Substitutions in a nanobody against a bacterial Pab87-related domain

The target is a bacterial peptidase S12 Pab87-related C-terminal domain-containing protein.

Target sequence: MRIDSKIYDAYVGQYELAPDFIITVSKEDNRLVAQAPGHPKIELLPESEIEFFVKEYDAQIMFVWSRNGEVTHSTIRLNGREAQAKKIK

Starting nanobody, numbered sequentially: QVQLVESGGGLVQVGGSLRLSCVVSGSDFDYLLEGWYRQAPGKRREMVADIFLGIGRYYAGSVKGRFTISRDNAKKTSYLQMNNVKPEDTGVYYCRLLGANDYWGQGTQVTVSS

All structures and effects here come from comparing computed models, and none is measured.

For the binder's Y58V and R96K variant, predicted affinity declines sharply. In the starting design, our first reference, Y58 in CDR2 rests on target H39 and P40, and R96 in CDR3 forms a salt bridge with target D20. The variant cannot be placed reliably. Lysine keeps the charge but lacks arginine's reach and broad hydrogen-bonding group, which may matter, though valine could also be responsible.

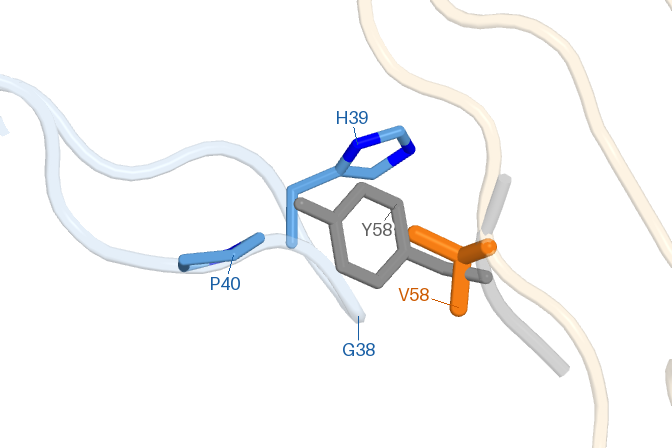
Y58V near target G38, H39 and P40, with the old side chain gray, the new one orange and target residues blue. In every panel, a dashed line is a polar contact in that particular model; only those that persist from model to model count as bonds in the text.

I55F in CDR2 and R96F in CDR3 are predicted to weaken binding greatly. Binder I55 lies against target V54 and Y57, and the variant's position is uncertain. Phenylalanine cannot form a salt bridge with target D20, a plausible cost. The start remains the reference.

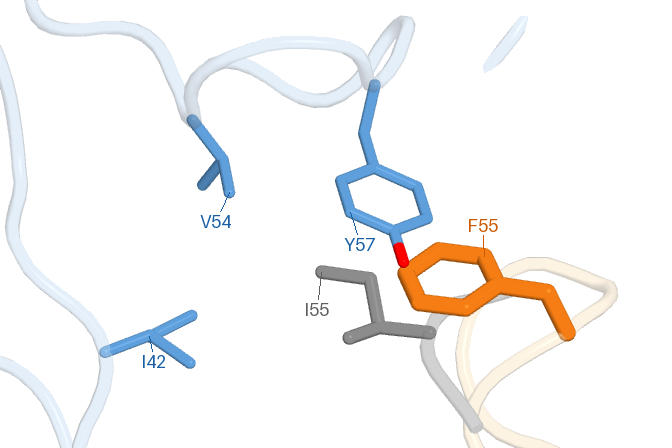
I55F, laid onto the earlier pose, near target I42, V54 and Y57.

Next we examine G56S with Y58N, and the predicted result is a gain over the reference. Binder G56 has no stable contact, whereas serine touches target H39 and hydrogen-bonds to it through both backbone and side chain. N58 keeps the H39 contact and exchanges target P40 for G38. Binder F52 also reaches H39, although D50 loses its packing there and L53 leaves target I76. Small polar residues appear to suit this histidine loop, and both substitutions enter the reference.

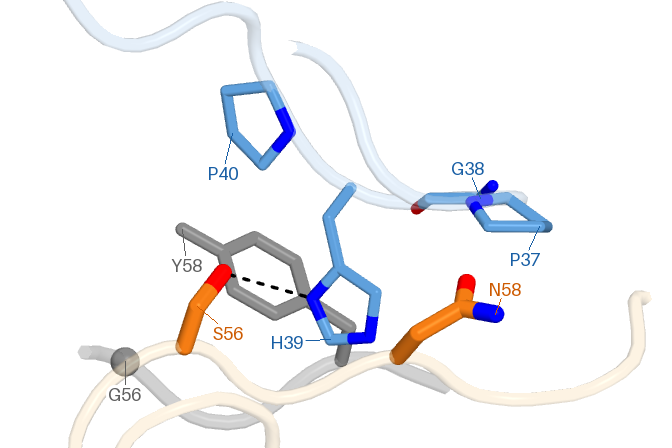
Y58N and G56S beside target P37, G38, H39 and P40.

For the F52L and I55W variant, modelled affinity declines. Binder F52 touches target F21, I23, A36 and H39, and the smaller leucine misses I23. W55 meets target Y57 just as isoleucine does. Binder L32 also loses target L78 and A83, and L53 loses A59, suggesting a looser hydrophobic fit. Neither substitution is kept.

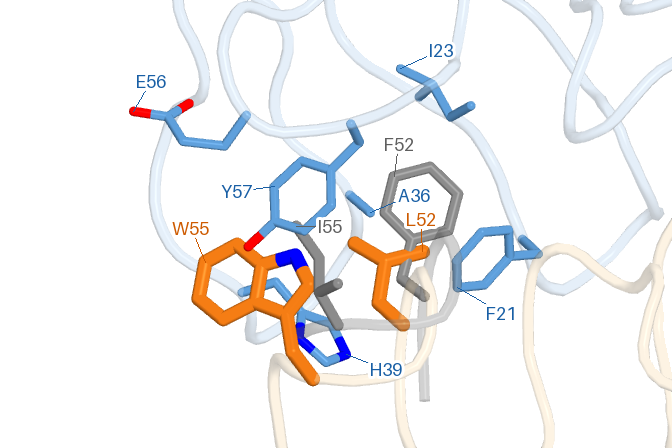
F52L and I55W with target F21, I23, A36, H39, E56 and Y57.

Y31N in CDR1 and D102L in CDR3 weaken predicted binding. Binder residue 31 only grazes target L78 before and after, while residue 102 loses its faint contact with target A18. More tellingly, binder L98 comes away from target A18 and F21. A peripheral substitution may therefore act by disturbing a neighbor.

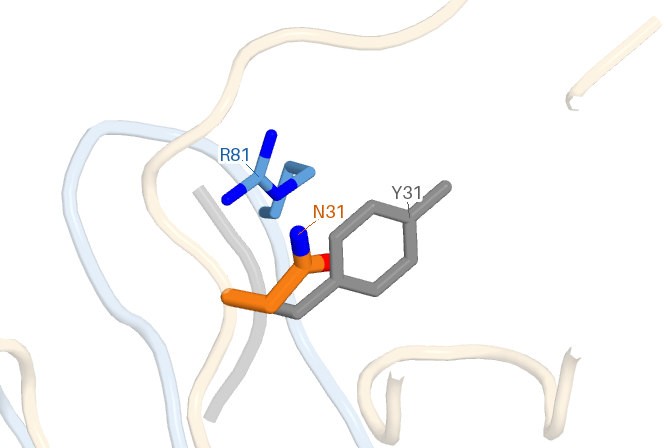
Y31N near target R81.

With Y31R and L98A, the computed result is a large loss relative to the reference. R31 stays marginal, like the tyrosine. Alanine, shorter than leucine, gives up target F21 and scarcely reaches A18. Binder R96 trades its salt bridge with target D20 for a hydrogen bond to the P19 backbone, and binder L32 and L53 lose target A83 and A59, respectively. Leucine 98 may help seat the whole interface.

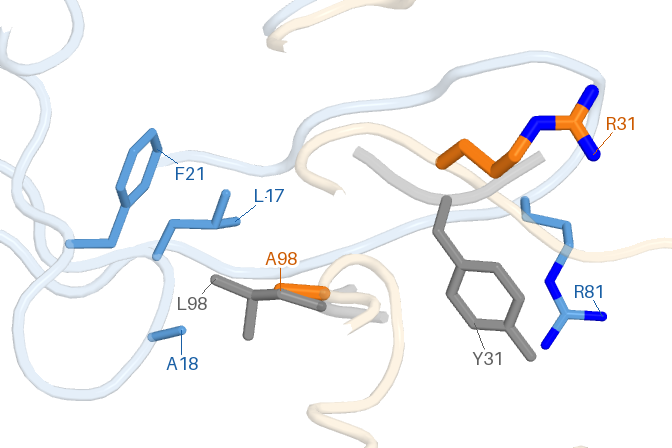
L98A and Y31R with target L17, A18, F21 and R81.

For the D30S and L98D variant, predicted affinity falls steeply. In the reference, the backbone of binder D30 hydrogen-bonds to target R81, and L98 covers target A18 and F21. No dependable arrangement emerges for the variant. Burying a carboxylate against that nonpolar patch would probably be costly.

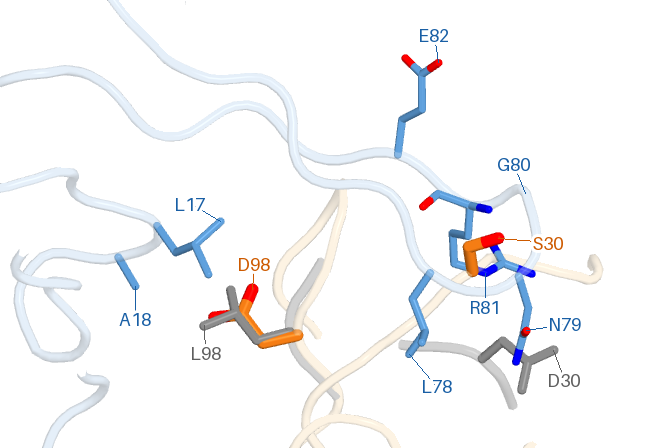
D30S and L98D, laid onto the earlier pose, near target L17, A18, L78, N79 and R81.

D30Y in CDR1 and L53I in CDR2 are expected to weaken binding. Tyrosine only brushes target R81, losing the backbone hydrogen bond and removing a negative charge near the arginine. Isoleucine contacts target Y57 where leucine contacts A59. Either change could explain the loss, and the reference stands.

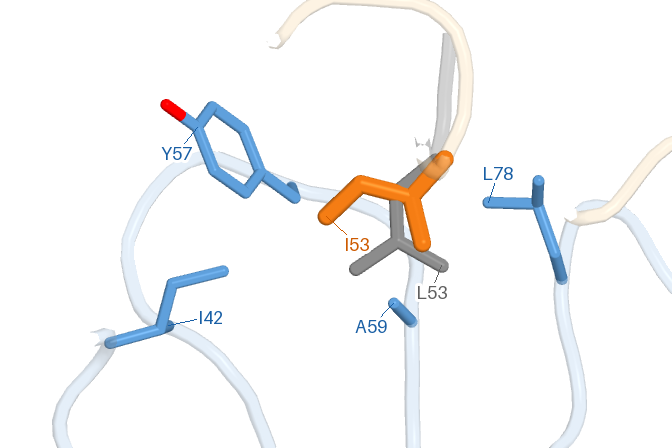
L53I among target I42, Y57, A59 and L78.

Binding is next examined for Y31V with L32I, both in CDR1, and the prediction is a gain. V31 skims target L78 as tyrosine does. I32 keeps target L17 and I76 but gives up L78 and A83, so the contacts do not explain the improvement. Both substitutions are carried forward.

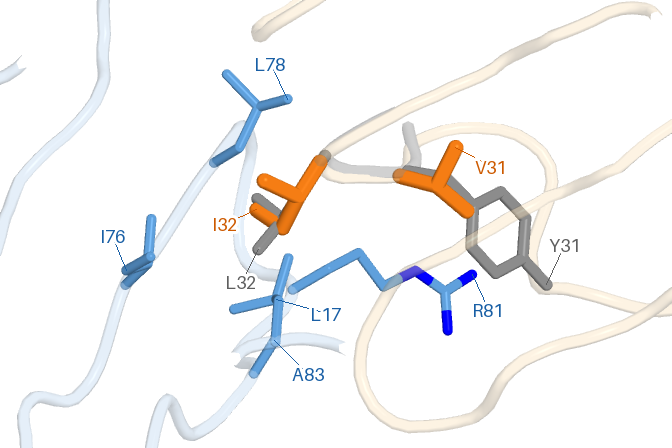
L32I and Y31V with target L17, I76, L78, R81 and A83.

For the D30H and F52R variant, modelled affinity drops markedly. Binder D30 now lies against target N79, and F52 still sits among target F21, I23, A36 and H39. The variant has no trustworthy placement. Arginine would bring a charge into a largely nonpolar pocket, a likely penalty.

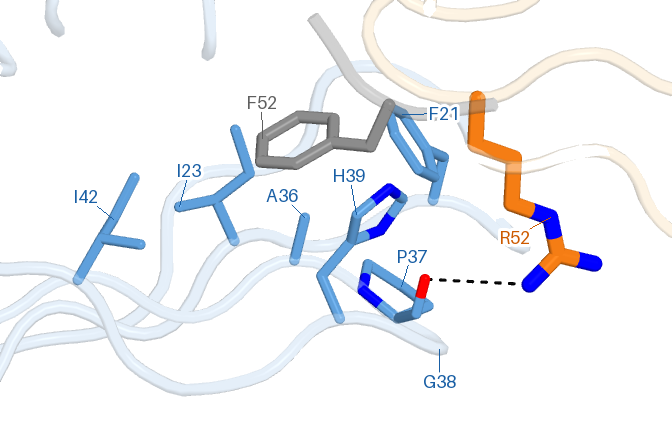
F52R among target F21, I23, A36, H39 and I42.

S56D in CDR2 and R96D in CDR3 greatly weaken predicted binding. They replace the serine bonded to target H39 and the arginine paired with target D20, and the model cannot settle on a complex. Aspartate at 96 would face a like charge, so repulsion is a reasonable inference.

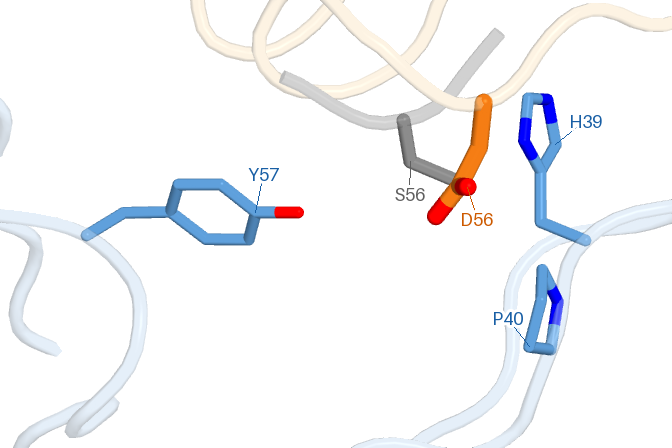
S56D near target H39, P40 and Y57.

The next step examines G54L with R57K, and the computed result is a gain. Binder G54 has no lasting contact, but leucine reaches target L78. Binder residue 57 stays at the fringe of target H39. Binder I32 also meets L78, and S56 reaches target Y57, while D30 loses its packing against N79. Better cover of hydrophobic L78 is the likeliest explanation, though the substitutions are not separated. This variant becomes the reference.

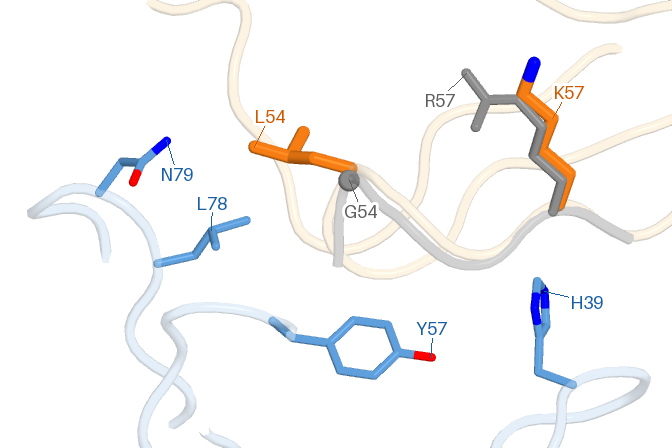
G54L and R57K with target H39, Y57, L78 and N79.

For the L53D and D102V variant, predicted affinity declines sharply. Binder L53 rests on target Y57 and A59, whereas D102 is only lightly in touch with target A18. The variant's placement is unresolved. Putting a charge at the hydrophobic contact seems the greater disruption.

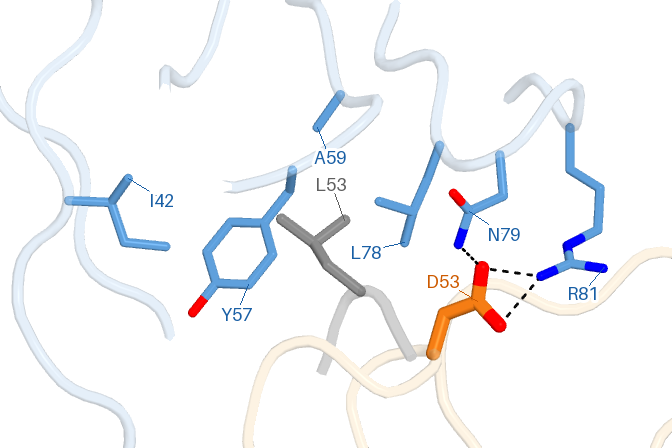
L53D near target I42, Y57, A59 and L78.

D28E in CDR1 and R96N in CDR3 are predicted to weaken binding substantially. Each alters a salt bridge, binder D28 with target R81 and binder R96 with target D20, and no reliable complex results. Glutamate keeps its charge while asparagine does not, so suspicion falls more heavily on position 96.

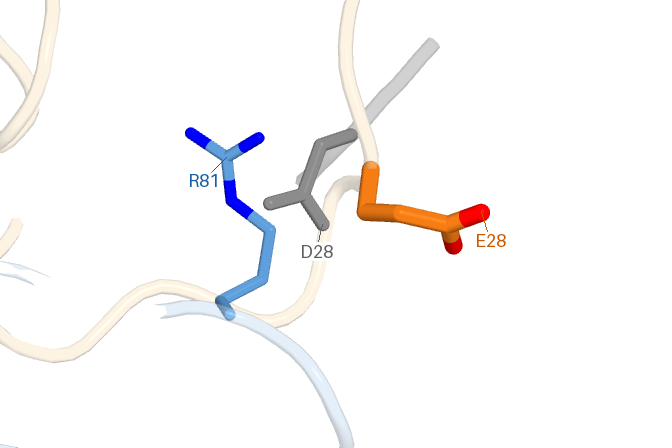
D28E beside target R81.

For G99V with D102Y, both in CDR3, the modelled result is a large loss. Where glycine grazes target A83, valine contacts R81, and tyrosine settles against target A18 and P19. Binder D30 regains target N79. However, binder L98 loses target A18 and F21, and I32 loses L17. New contacts at the rim apparently come at the expense of central ones.

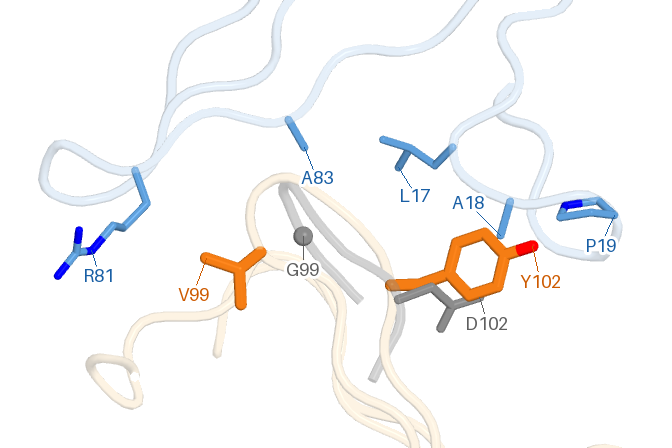
D102Y and G99V with target L17, A18, P19, R81 and A83.

For the L98F and A100T variant, computed affinity declines. Phenylalanine keeps target L17 and A18 but exchanges F21 for A83. Threonine hydrogen-bonds to the backbone of target E82, which alanine only brushes, while binder I32 loses target L17. The larger ring may fit this patch less well than leucine, and the reference is unchanged.

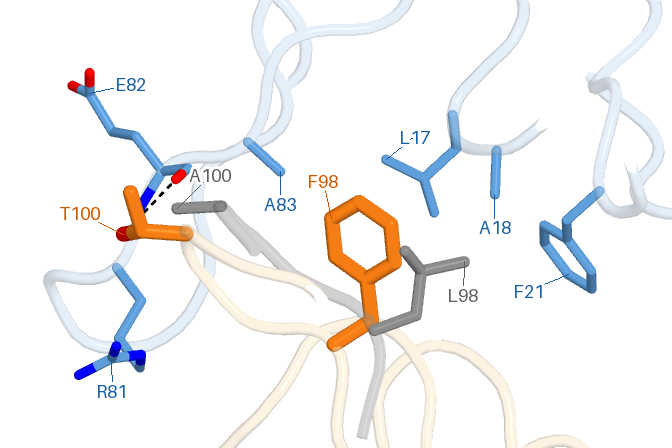
L98F and A100T with target L17, A18, F21, E82 and A83.

F52V and L53I in CDR2 greatly weaken predicted binding. Valine, like leucine earlier, misses target I23. Isoleucine replaces firm contacts on target Y57 and A59 with glancing ones on I42, V54, Y57 and L78, and binder S56 loses Y57. Hydrophobicity alone seems insufficient without the matching size and branching.

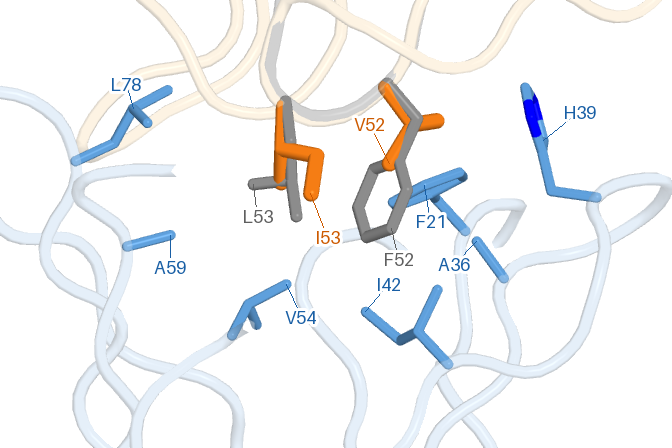
F52V and L53I with target F21, A36, H39, I42, V54, A59 and L78.

With K57L and D102V, the predicted result is a loss relative to the reference. Binder residue 57 remains marginal to target H39, and residue 102 loses its light touch on target A18. Binder I32 loses target L17, and L98 loses F21. Every variant at 102 that can be placed loses this F21 contact, hinting that the aspartate supports CDR3 indirectly.

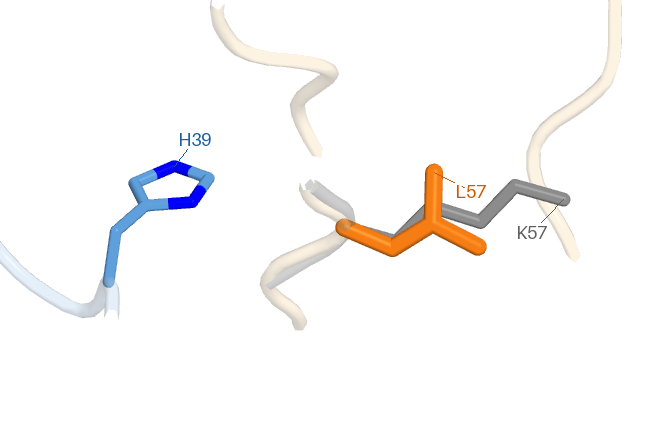
K57L near target H39.

The best design is therefore the reference carrying Y31V, L32I, G54L, G56S, R57K and Y58N. It is predicted to bind far better than the start, with a confidently modelled interface.

Final sequence: QVQLVESGGGLVQVGGSLRLSCVVSGSDFDVILEGWYRQAPGKRREMVADIFLLISKNYAGSVKGRFTISRDNAKKTSYLQMNNVKPEDTGVYYCRLLGANDYWGQGTQVTVSS

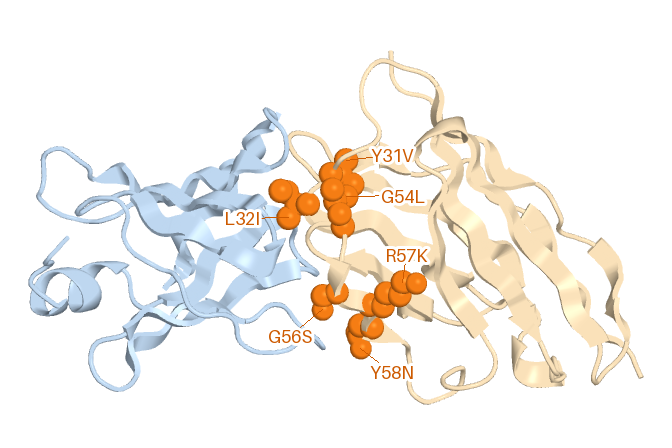
The final complex, with the target pale blue, the binder pale orange and side chains that differ from the start as orange spheres.

The predictions favor a closely fitted hydrophobic center, although paired substitutions leave individual contributions uncertain. Binder F52 supplies an aromatic ring for the pocket of target F21, I23, A36 and H39. Leucine 98 covers target L17, A18 and F21, with binder L33 also on F21. Aliphatic binder residues I32 and L54 cover target L78, with I32 also on L17 and I76, while L53 and I55 meet target Y57.

Around this center, the models favor complementary polar groups: binder R96 opposite target D20, D28 opposite target R81, D30 hydrogen-bonded to target N79, and D50, S56 and N58 around target H39. They argue against replacing R96 or D102, putting charges at 52, 53 or 98, shrinking F52, resizing L98, or adding bulk to CDR3 at the cost of its hold on target F21.